# Editing a minibinder against a bacteriocin-protection protein

The target, a bacteriocin-protection protein or one domain of it: MMIFQDAAAWRSWLAGHHGTEREAWVVLAKKGTTRPTSLTYEQALEEALCHGWIDGLTRRRDAATYLQRYSPRRPRSRWSQRNLDRVARLREQGRMRPAGLAAVEAHEGGAAGRIG

The starting 93-residue binder: MDEKEKEELMKEAKELFEENEQDLIEMNIDGPEDFLITGDFILMIPKYKDGKYEYTPYAYEELTEEKLLEILKENGYKDPEELAEIVKEIMKR

Here is the predicted structure of the unmutated complex.
């Protein structure tokens, strides 16, 4: 279980660990929470997508926070349209990192009939 | 929800469950825990039974606050009000 103060801290961890770690259980802020973290669900997902990571499992933690599991996208993972839209926006913003771009390109290279 | 939307829901649910099933199995060596699978547009409730996980998918667009709470209570989640608040934050994406 990991507590990142904010989105910048989560981004920094991903930049250093996305290629070697298999998962992160991240503490996320519920609505209105700023302590022990201000990291929101949307912020965490955006940074994960930038580094080729994805969420999917949710668990309760306490009154102010909850847990979300992030891990590298599996090679045959399907992409929702919402996540494809997020990645398109992140690319326009220049925020995608090499690992995130590689994940998108792998999907695009096999995309005929595989958009989920 | 029409038949086409139901088919799309069930297709996404199957794919999402398959992506997460191995992780659920690995985390649940000593028995099941109450986890939610929270996809982009569906909530899935995994249940551990007879050595495997089963699931029930729900489209977010069909979930009111009241219906979400009923579903969590019916499925025996501990503190269903807390989980409902978490799901509501995720559904906003």
């Amino acid at each position: 279980m990991m507590i990142f103060q904010d989105a910048a801290a989560w981004r920094s961890w991903l930049a250093g660990h996305h290629g070697t770690e298999r998962e992160a259980w991240v503490v996320l802020a519920k609505k209105g929470t700023t302590r022990p973290t201000s990291l929101t669900y949307e912020q965490a997902l955006e940074e994960a997508l930038c580094h080729g990571w994805i969420d999917g499992l949710t668990r309760r933690r306490d009154a102010a926070t909850y847990l979300q599991r992030y891990s590298p996208r599996r090679p045959r993972s399907r992409w929702s349209q919402r996540n494809l839209d997020r990645v398109a926006r992140l690319r326009e913003q220049g925020r995608m990192r090499p690992a995130g771009l590689a994940a998108v390109e792998a999907h695009e290279g096999g995309a005929a009939g595989r958009i989920g | 929800m029409d038949e086409k939307e139901k088919e799309e829901l069930m297709k996404e649910a199957k794919e999402l469950f398959e992506e997460n099933e191995q992780d659920l199995i690995e985390m649940n060596i000593d028995g099941p825990e109450d986890f939610l699978i929270t996809g982009d547009f569906i909530l899935m409730i995994p249940k551990y039974k007879d050595g495997k996980y089963e699931y029930t998918p729900y489209a977010y667009e069909e979930l009111t606050e009241e219906k979400l709470l009923e579903i969590l209570k019916e499925n025996g989640y501990k503190d269903p009000e807390e989980l409902a608040e978490i799901v509501k934050e995720i559904m906003k994406r």

The site centres on a target strand running from Gly56 to Arg59, bordered by basic residues such as Lys30, Arg60 and Arg69. The binder's first strand pairs with it through Leu36 and Thr38, while its first and third helices touch the surrounding surface.

All structures and effects on binding here are computed, not measured, and may be mistaken. Each variant is made from, and compared with, the baseline, the best design so far. Edited residues always belong to the binder.

## 1. Positions 23, 48 and 79

What follows from glutamate in place of Asp23, lysine in place of Tyr48 and tyrosine in place of Asp79?

The variant ranks better and becomes the baseline, carrying all three edits forward. In the first helix, Glu23 keeps the salt bridge to target Arg69, despite nearing the target's own Glu23. Tyr79 gives a previously idle loop position a ring against target Arg60, while position 48 stays out of contact. The added packing may help, but no edit is tested alone.

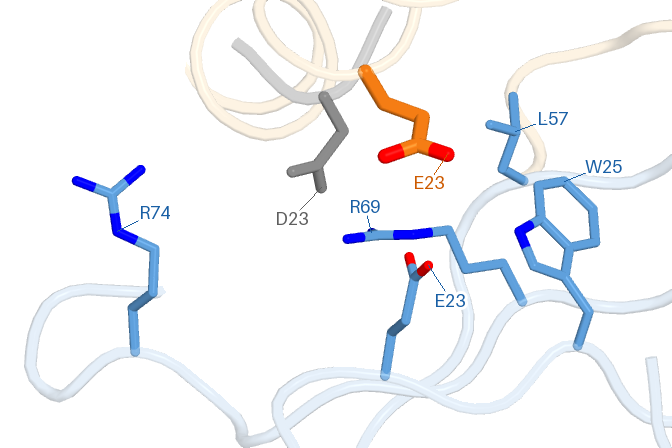
Glutamate (orange) in place of Asp23 (gray), with target Glu23, Trp25 and Arg69 in blue. Only one of the repeated predictions is pictured each time, with dashes for its possible hydrogen bonds; the discussion ignores those that don't recur across predictions.

## 2. Positions 36, 79, 86 and 89

How does the design fare with tryptophan in place of Leu36, phenylalanine in place of Tyr79, valine in place of Ile86 and alanine in place of Glu89?

It ranks far worse. Position 36 loses its backbone hydrogen bond to target Thr58, suggesting that the bulky ring disturbs strand pairing. The shorter Val86 keeps target Tyr66 but loses Lys30. Phe79 still lies against target Arg60, and position 89 had little contact to lose.

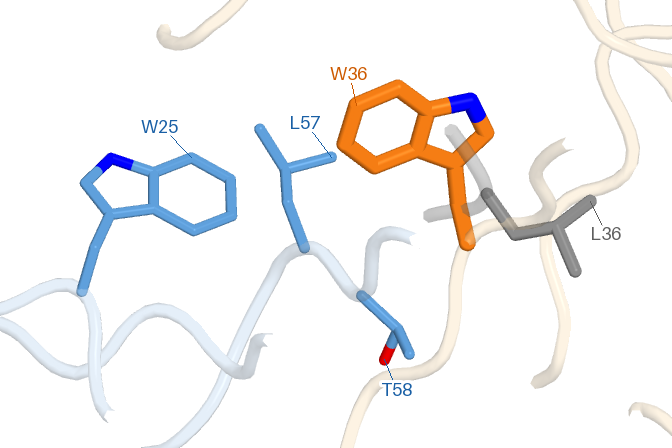
Tryptophan in place of Leu36, near target Leu57 and Thr58.

## 3. Positions 12, 38 and 83

What about alanine in place of Glu12, leucine in place of Thr38 and proline in place of Leu83?

This variant ranks far worse, with no reliable bound arrangement. Leucine lacks the hydroxyl with which Thr38 bonds to target Thr58 and Gln68. Proline may also distort the third helix where Leu83 met target Arg60, and alanine shortens a side chain that rested on target Arg78.

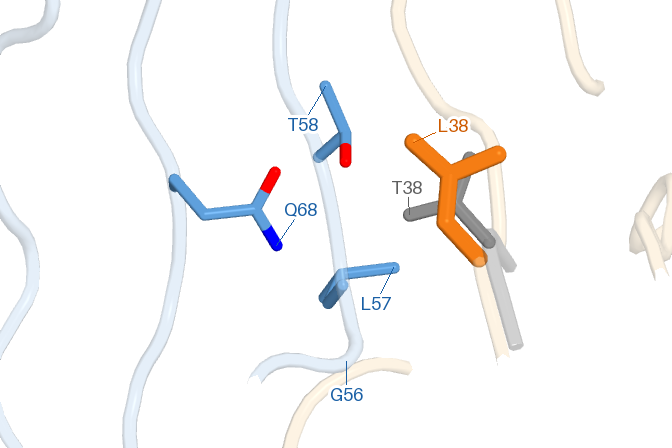
Leucine in place of Thr38, near target Thr58 and Gln68.

## 4. Positions 11, 37, 38 and 86

What happens with tryptophan in place of both Lys11 and Ile37, asparagine in place of Thr38 and aspartate in place of Ile86?

The ranking is far worse, and the binder's placement is uncertain. Asparagine is polar but lacks threonine's strand-favoring branched shape. Aspartate puts charge where Ile86 packed against target Lys30 and Tyr66. Either could be responsible, as could the tryptophans, though the residues they replace had little target contact.

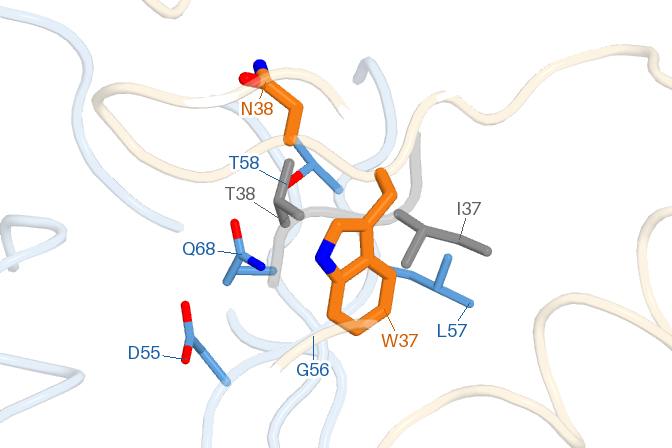
Asparagine in place of Thr38 and tryptophan in place of Ile37, beside target Gly56, Leu57 and Thr58.

## 5. Positions 23, 35 and 79

Where do aspartate in place of both Glu23 and Tyr79, and proline in place of Phe35, leave the design?

It ranks far worse and has no dependable pose. Both aspartates were compatible with the starting complex, so suspicion falls on proline. It removes the ring that met target Trp25 and Arg59, and its constrained backbone suits a strand poorly.

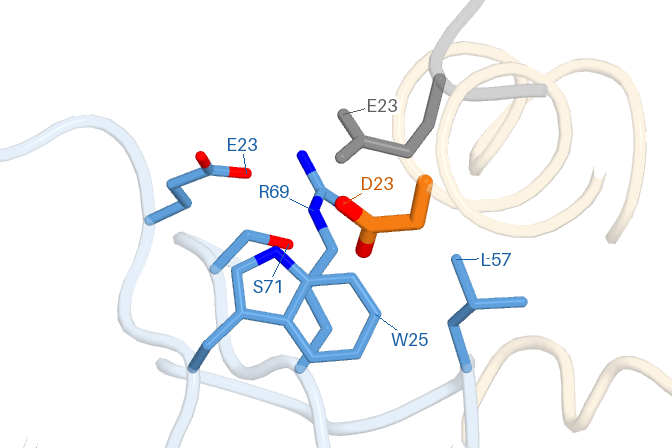
Aspartate in place of Glu23 near target Arg69, with the variant overlaid on the baseline's pose.

## 6. Positions 27, 34, 35 and 89

What comes of glutamine in place of Met27, tyrosine in place of both Asp34 and Glu89, and serine in place of Phe35?

The result ranks far worse. Gln27 and Ser35 give up hydrophobic packing on target Trp25. Tyr34, in the loop before the strand, keeps the backbone bond to target Arg60 but cannot form a salt bridge. Tyr89 only grazes the target.

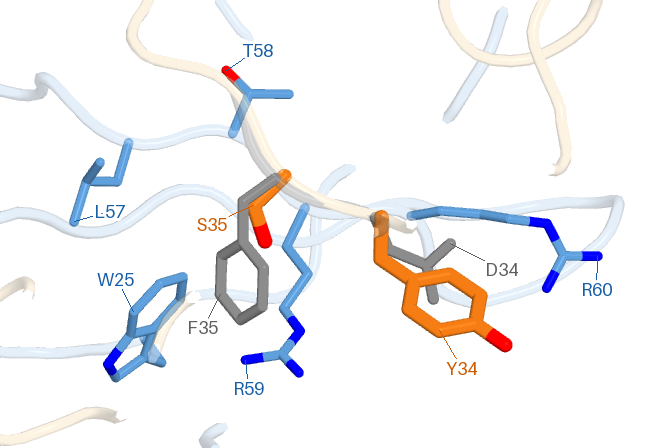
Tyrosine in place of Asp34 and serine in place of Phe35, near target Trp25, Arg59 and Arg60.

## 7. Positions 8, 34, 40 and 82

How do glutamine in place of both Glu8 and Glu82, tyrosine in place of Asp34 and alanine in place of Asp40 affect the ranking?

Together they rank far worse. Four acids disappear opposite a basic surface, probably at a cumulative cost. On the target, position 34 loses its salt bridge to Arg60, position 82 those to Lys30 and Arg60, and position 40 its bonds to Arg73, Ser80 and Asn83.

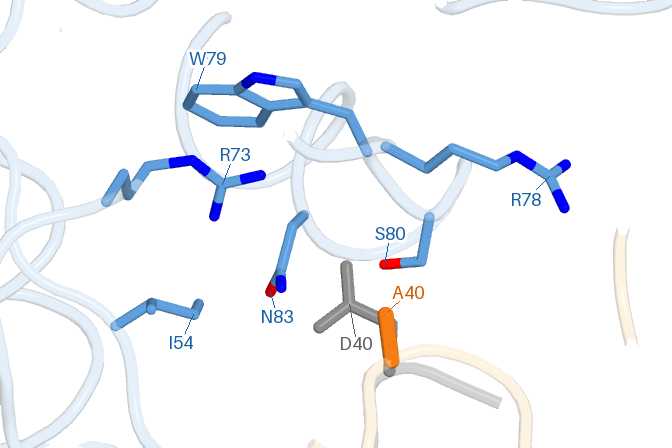
Alanine in place of Asp40, near target Arg73, Ser80 and Asn83.

## 8. Positions 11, 37 and 40

What is the effect of tyrosine in place of Lys11, valine in place of Ile37 and glutamate in place of Asp40?

The ranking is about the same, and the baseline stays. Glu40 preserves the loop's bonds to target Arg73, Ser80 and Asn83 and adds packing on Trp79, so either acid seems to fit. Val37 rests on target Leu57, while Tyr11 merely brushes target Arg76.

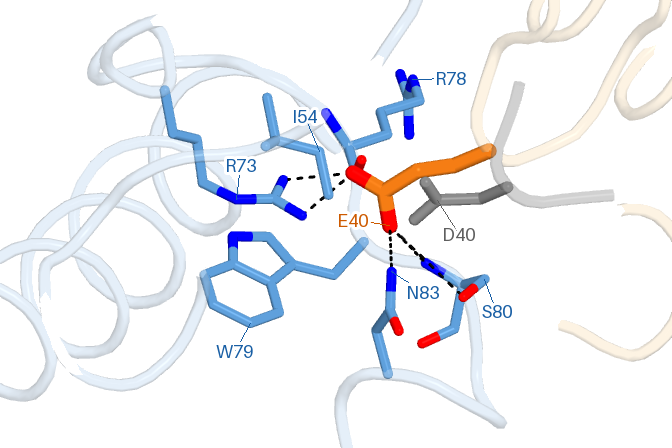
Glutamate in place of Asp40, near target Arg73, Trp79 and Ser80.

## 9. Positions 27, 38 and 93

How does a variant with arginine in place of Met27, glutamate in place of Thr38 and glutamine in place of Arg93 compare?

It ranks far worse. Arg27 trades packing on target Trp25 for likely repulsion from Arg59. Glu38 still bonds to target Thr58 but loses Gln68 and the backbone pairing with Gly56. The terminal Gln93 shifts from target Arg82 to Tyr41 and Glu42.

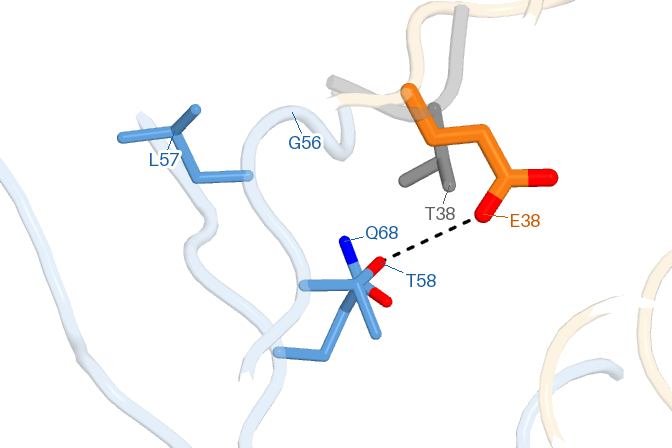
Glutamate in place of Thr38, near target Gly56, Thr58 and Gln68.

## 10. Positions 23, 79 and 82

What do leucine in place of Glu23, isoleucine in place of Tyr79 and valine in place of Glu82 bring?

They bring a far worse ranking. Leu23 packs against target Leu57 and Arg69 but has no charge for the salt bridge. Val82 forfeits the bridges to target Lys30 and Arg60, and Ile79 scarcely reaches Arg60. Hydrophobic contact appears a poor substitute for these charge pairs.

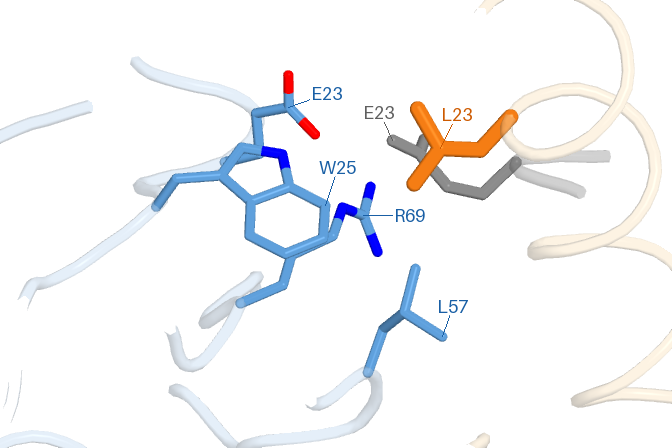
Leucine in place of Glu23, near target Leu57 and Arg69.

## 11. Positions 20, 35, 41 and 89

What happens with serine in place of Asn20, valine in place of Phe35, aspartate in place of Phe41 and isoleucine in place of Glu89?

This variant ranks better, and all four edits enter the baseline. Val35, well suited to a strand, keeps target Arg59 but loses Trp25. The other three touch the target only lightly. Elsewhere, binder Glu15 gains a hydrogen bond to the backbone of target Arg78, and binder Ile90 packs on target Thr58. The edited residues' own contacts do not explain the gain.

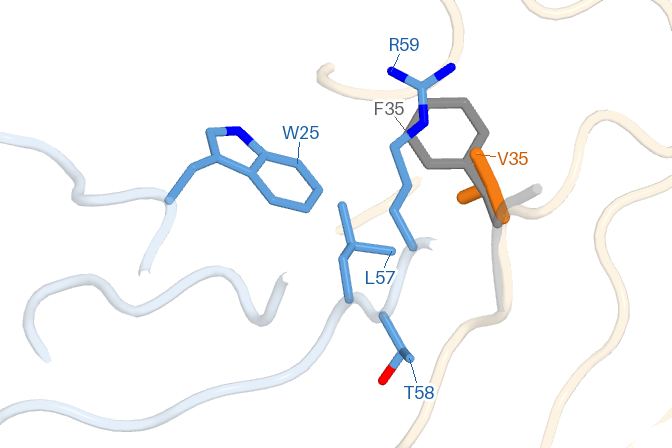
Valine in place of Phe35, near target Trp25 and Arg59.

## 12. Positions 27, 41 and 79

What about tyrosine in place of Met27, asparagine in place of Asp41 and aspartate in place of Tyr79?

The design ranks worse. Tyr27 keeps target Trp25 and adds hydrogen bonds to it and target Glu23, but loses Arg59. Asn41 remains marginal. Asp79 and binder Asp34 no longer pack on target Arg60, which may outweigh the new bonds.

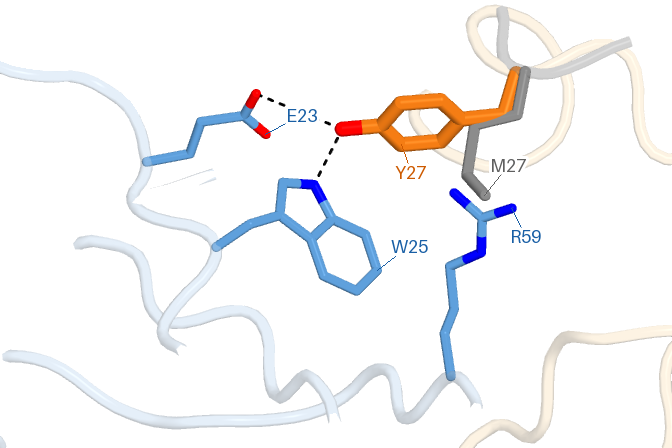
Tyrosine in place of Met27, near target Glu23, Trp25 and Arg59.

## 13. Positions 33, 34 and 39

How do lysine in place of Glu33, glutamate in place of Asp34 and leucine in place of Gly39 fare?

They rank about the same and are not kept. Glu34 loses both the salt bridge and the backbone bond to target Arg60, so these seem dispensable here. Lys33 makes no steady contact and Leu39 grazes target Arg78. New packing, including binder Leu9 on target Arg78, may compensate.

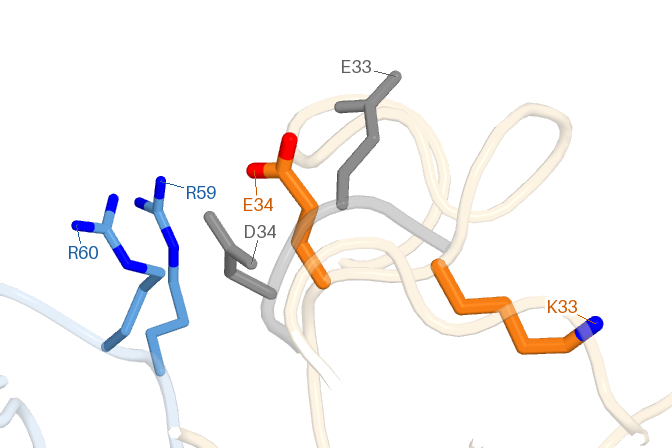
Glutamate in place of Asp34 and lysine in place of Glu33, with target Arg59 and Arg60.

## 14. Positions 12, 34, 86 and 92

What results from leucine in place of both Glu12 and Asp34, arginine in place of Ile86 and glutamate in place of Lys92?

The variant ranks far worse, without a trustworthy pose. Arg86 would bring positive charge beside target Lys30, where isoleucine packed, and Leu34 cannot form a salt bridge with target Arg60. Positions 12 and 92 had only faint contacts.

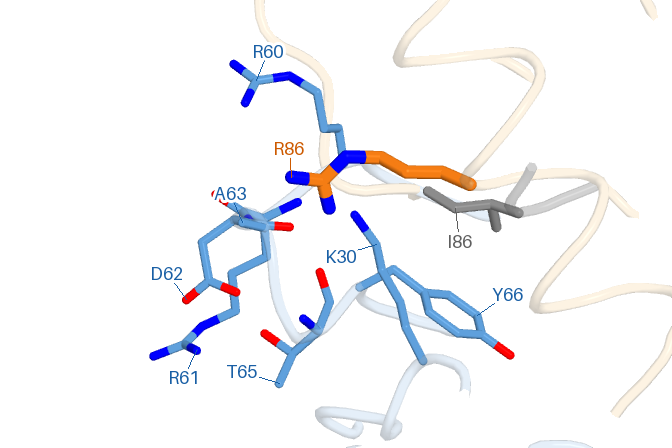
Arginine in place of Ile86 near target Lys30 and Tyr66, with the variant overlaid on the baseline's pose.

## 15. Positions 15, 16, 34 and 38

How does the design respond to glutamine in place of Glu15, methionine in place of Leu16, glutamate in place of Asp34 and glycine in place of Thr38?

Its ranking is far worse. Gly38 keeps the backbone bond to target Gly56 but has no side chain for Thr58 and Gln68. Gln15 loses its bond to target Arg78, and Met16 is out of contact. Glu34 also lets go, but that edit was tolerated in variant 13, making it a weaker suspect.

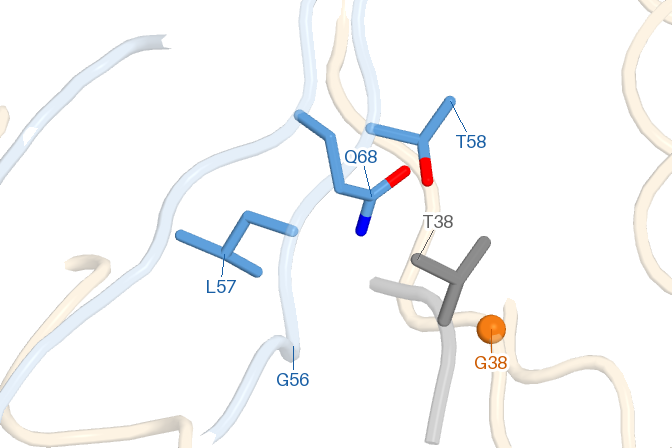
Glycine in place of Thr38, near target Gly56, Thr58 and Gln68.

## 16. Positions 15, 19 and 90

What follows from serine in place of Glu15, aspartate in place of Glu19 and valine in place of Ile90?

The variant ranks far worse. Asp19 gains a salt bridge to target Arg74, but Ser15 loses the backbone hydrogen bond to target Arg78. Val90 keeps target Tyr41 while exchanging Thr58 for Tyr66, and binder Thr38 loses target Gln68. A loosened centre may outweigh the peripheral gain.

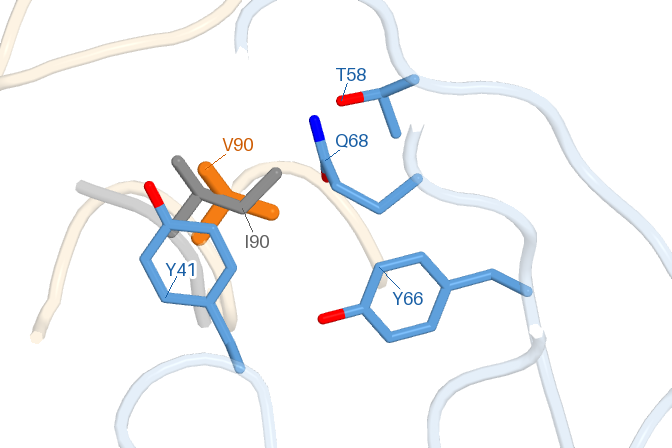
Valine in place of Ile90, near target Tyr41, Thr58 and Tyr66.

## What this target wants

Variant 11, which includes the edits of variant 1, is the best design. It ranks far better than the start and has a confidently predicted interface.

Its sequence: MDEKEKEELMKEAKELFEESEQELIEMNIDGPEDVLITGDDILMIPKKKDGKYEYTPYAYEELTEEKLLEILKENGYKYPEELAEIVKIIMKR

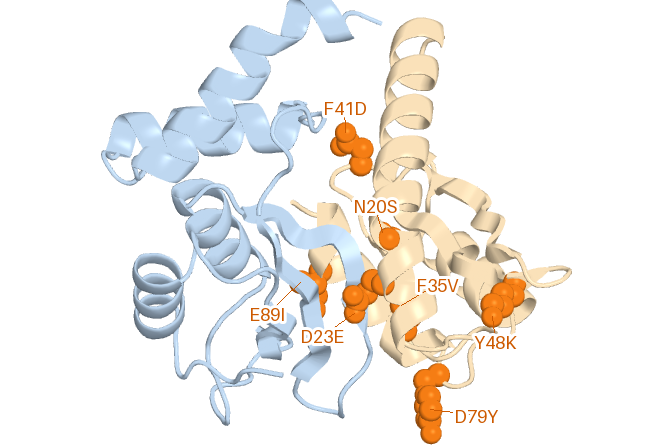
The final complex, with the target pale blue, the binder pale orange and side chains changed from the start as orange spheres.

Because edits always came in groups, individual preferences are inferences. The predictions favor an intact binder strand, with Leu36 paired to target Thr58 and Thr38 bonded to target Gly56, Thr58 and Gln68. Every variant replacing either ranks far worse.

Around that strand, they favor hydrophobic packing from Met27 on target Trp25, Val35 on Arg59, Tyr79 on Arg60, Ile86 on Lys30 and Tyr66, and Ile90 on Tyr41 and Thr58. They also favor acids at binder positions 15, 23, 40 and 82, facing target Arg78, Arg69, the Ser80 region and the Lys30–Arg60 pair respectively. Position 34 tolerates either acid.

The changes to avoid, on these predictions, are proline in the strand or third helix, tryptophan in the paired strand, charge at positions 27 or 86, shorter side chains at 86 or 90, and removal of the acids facing the target's basic rim.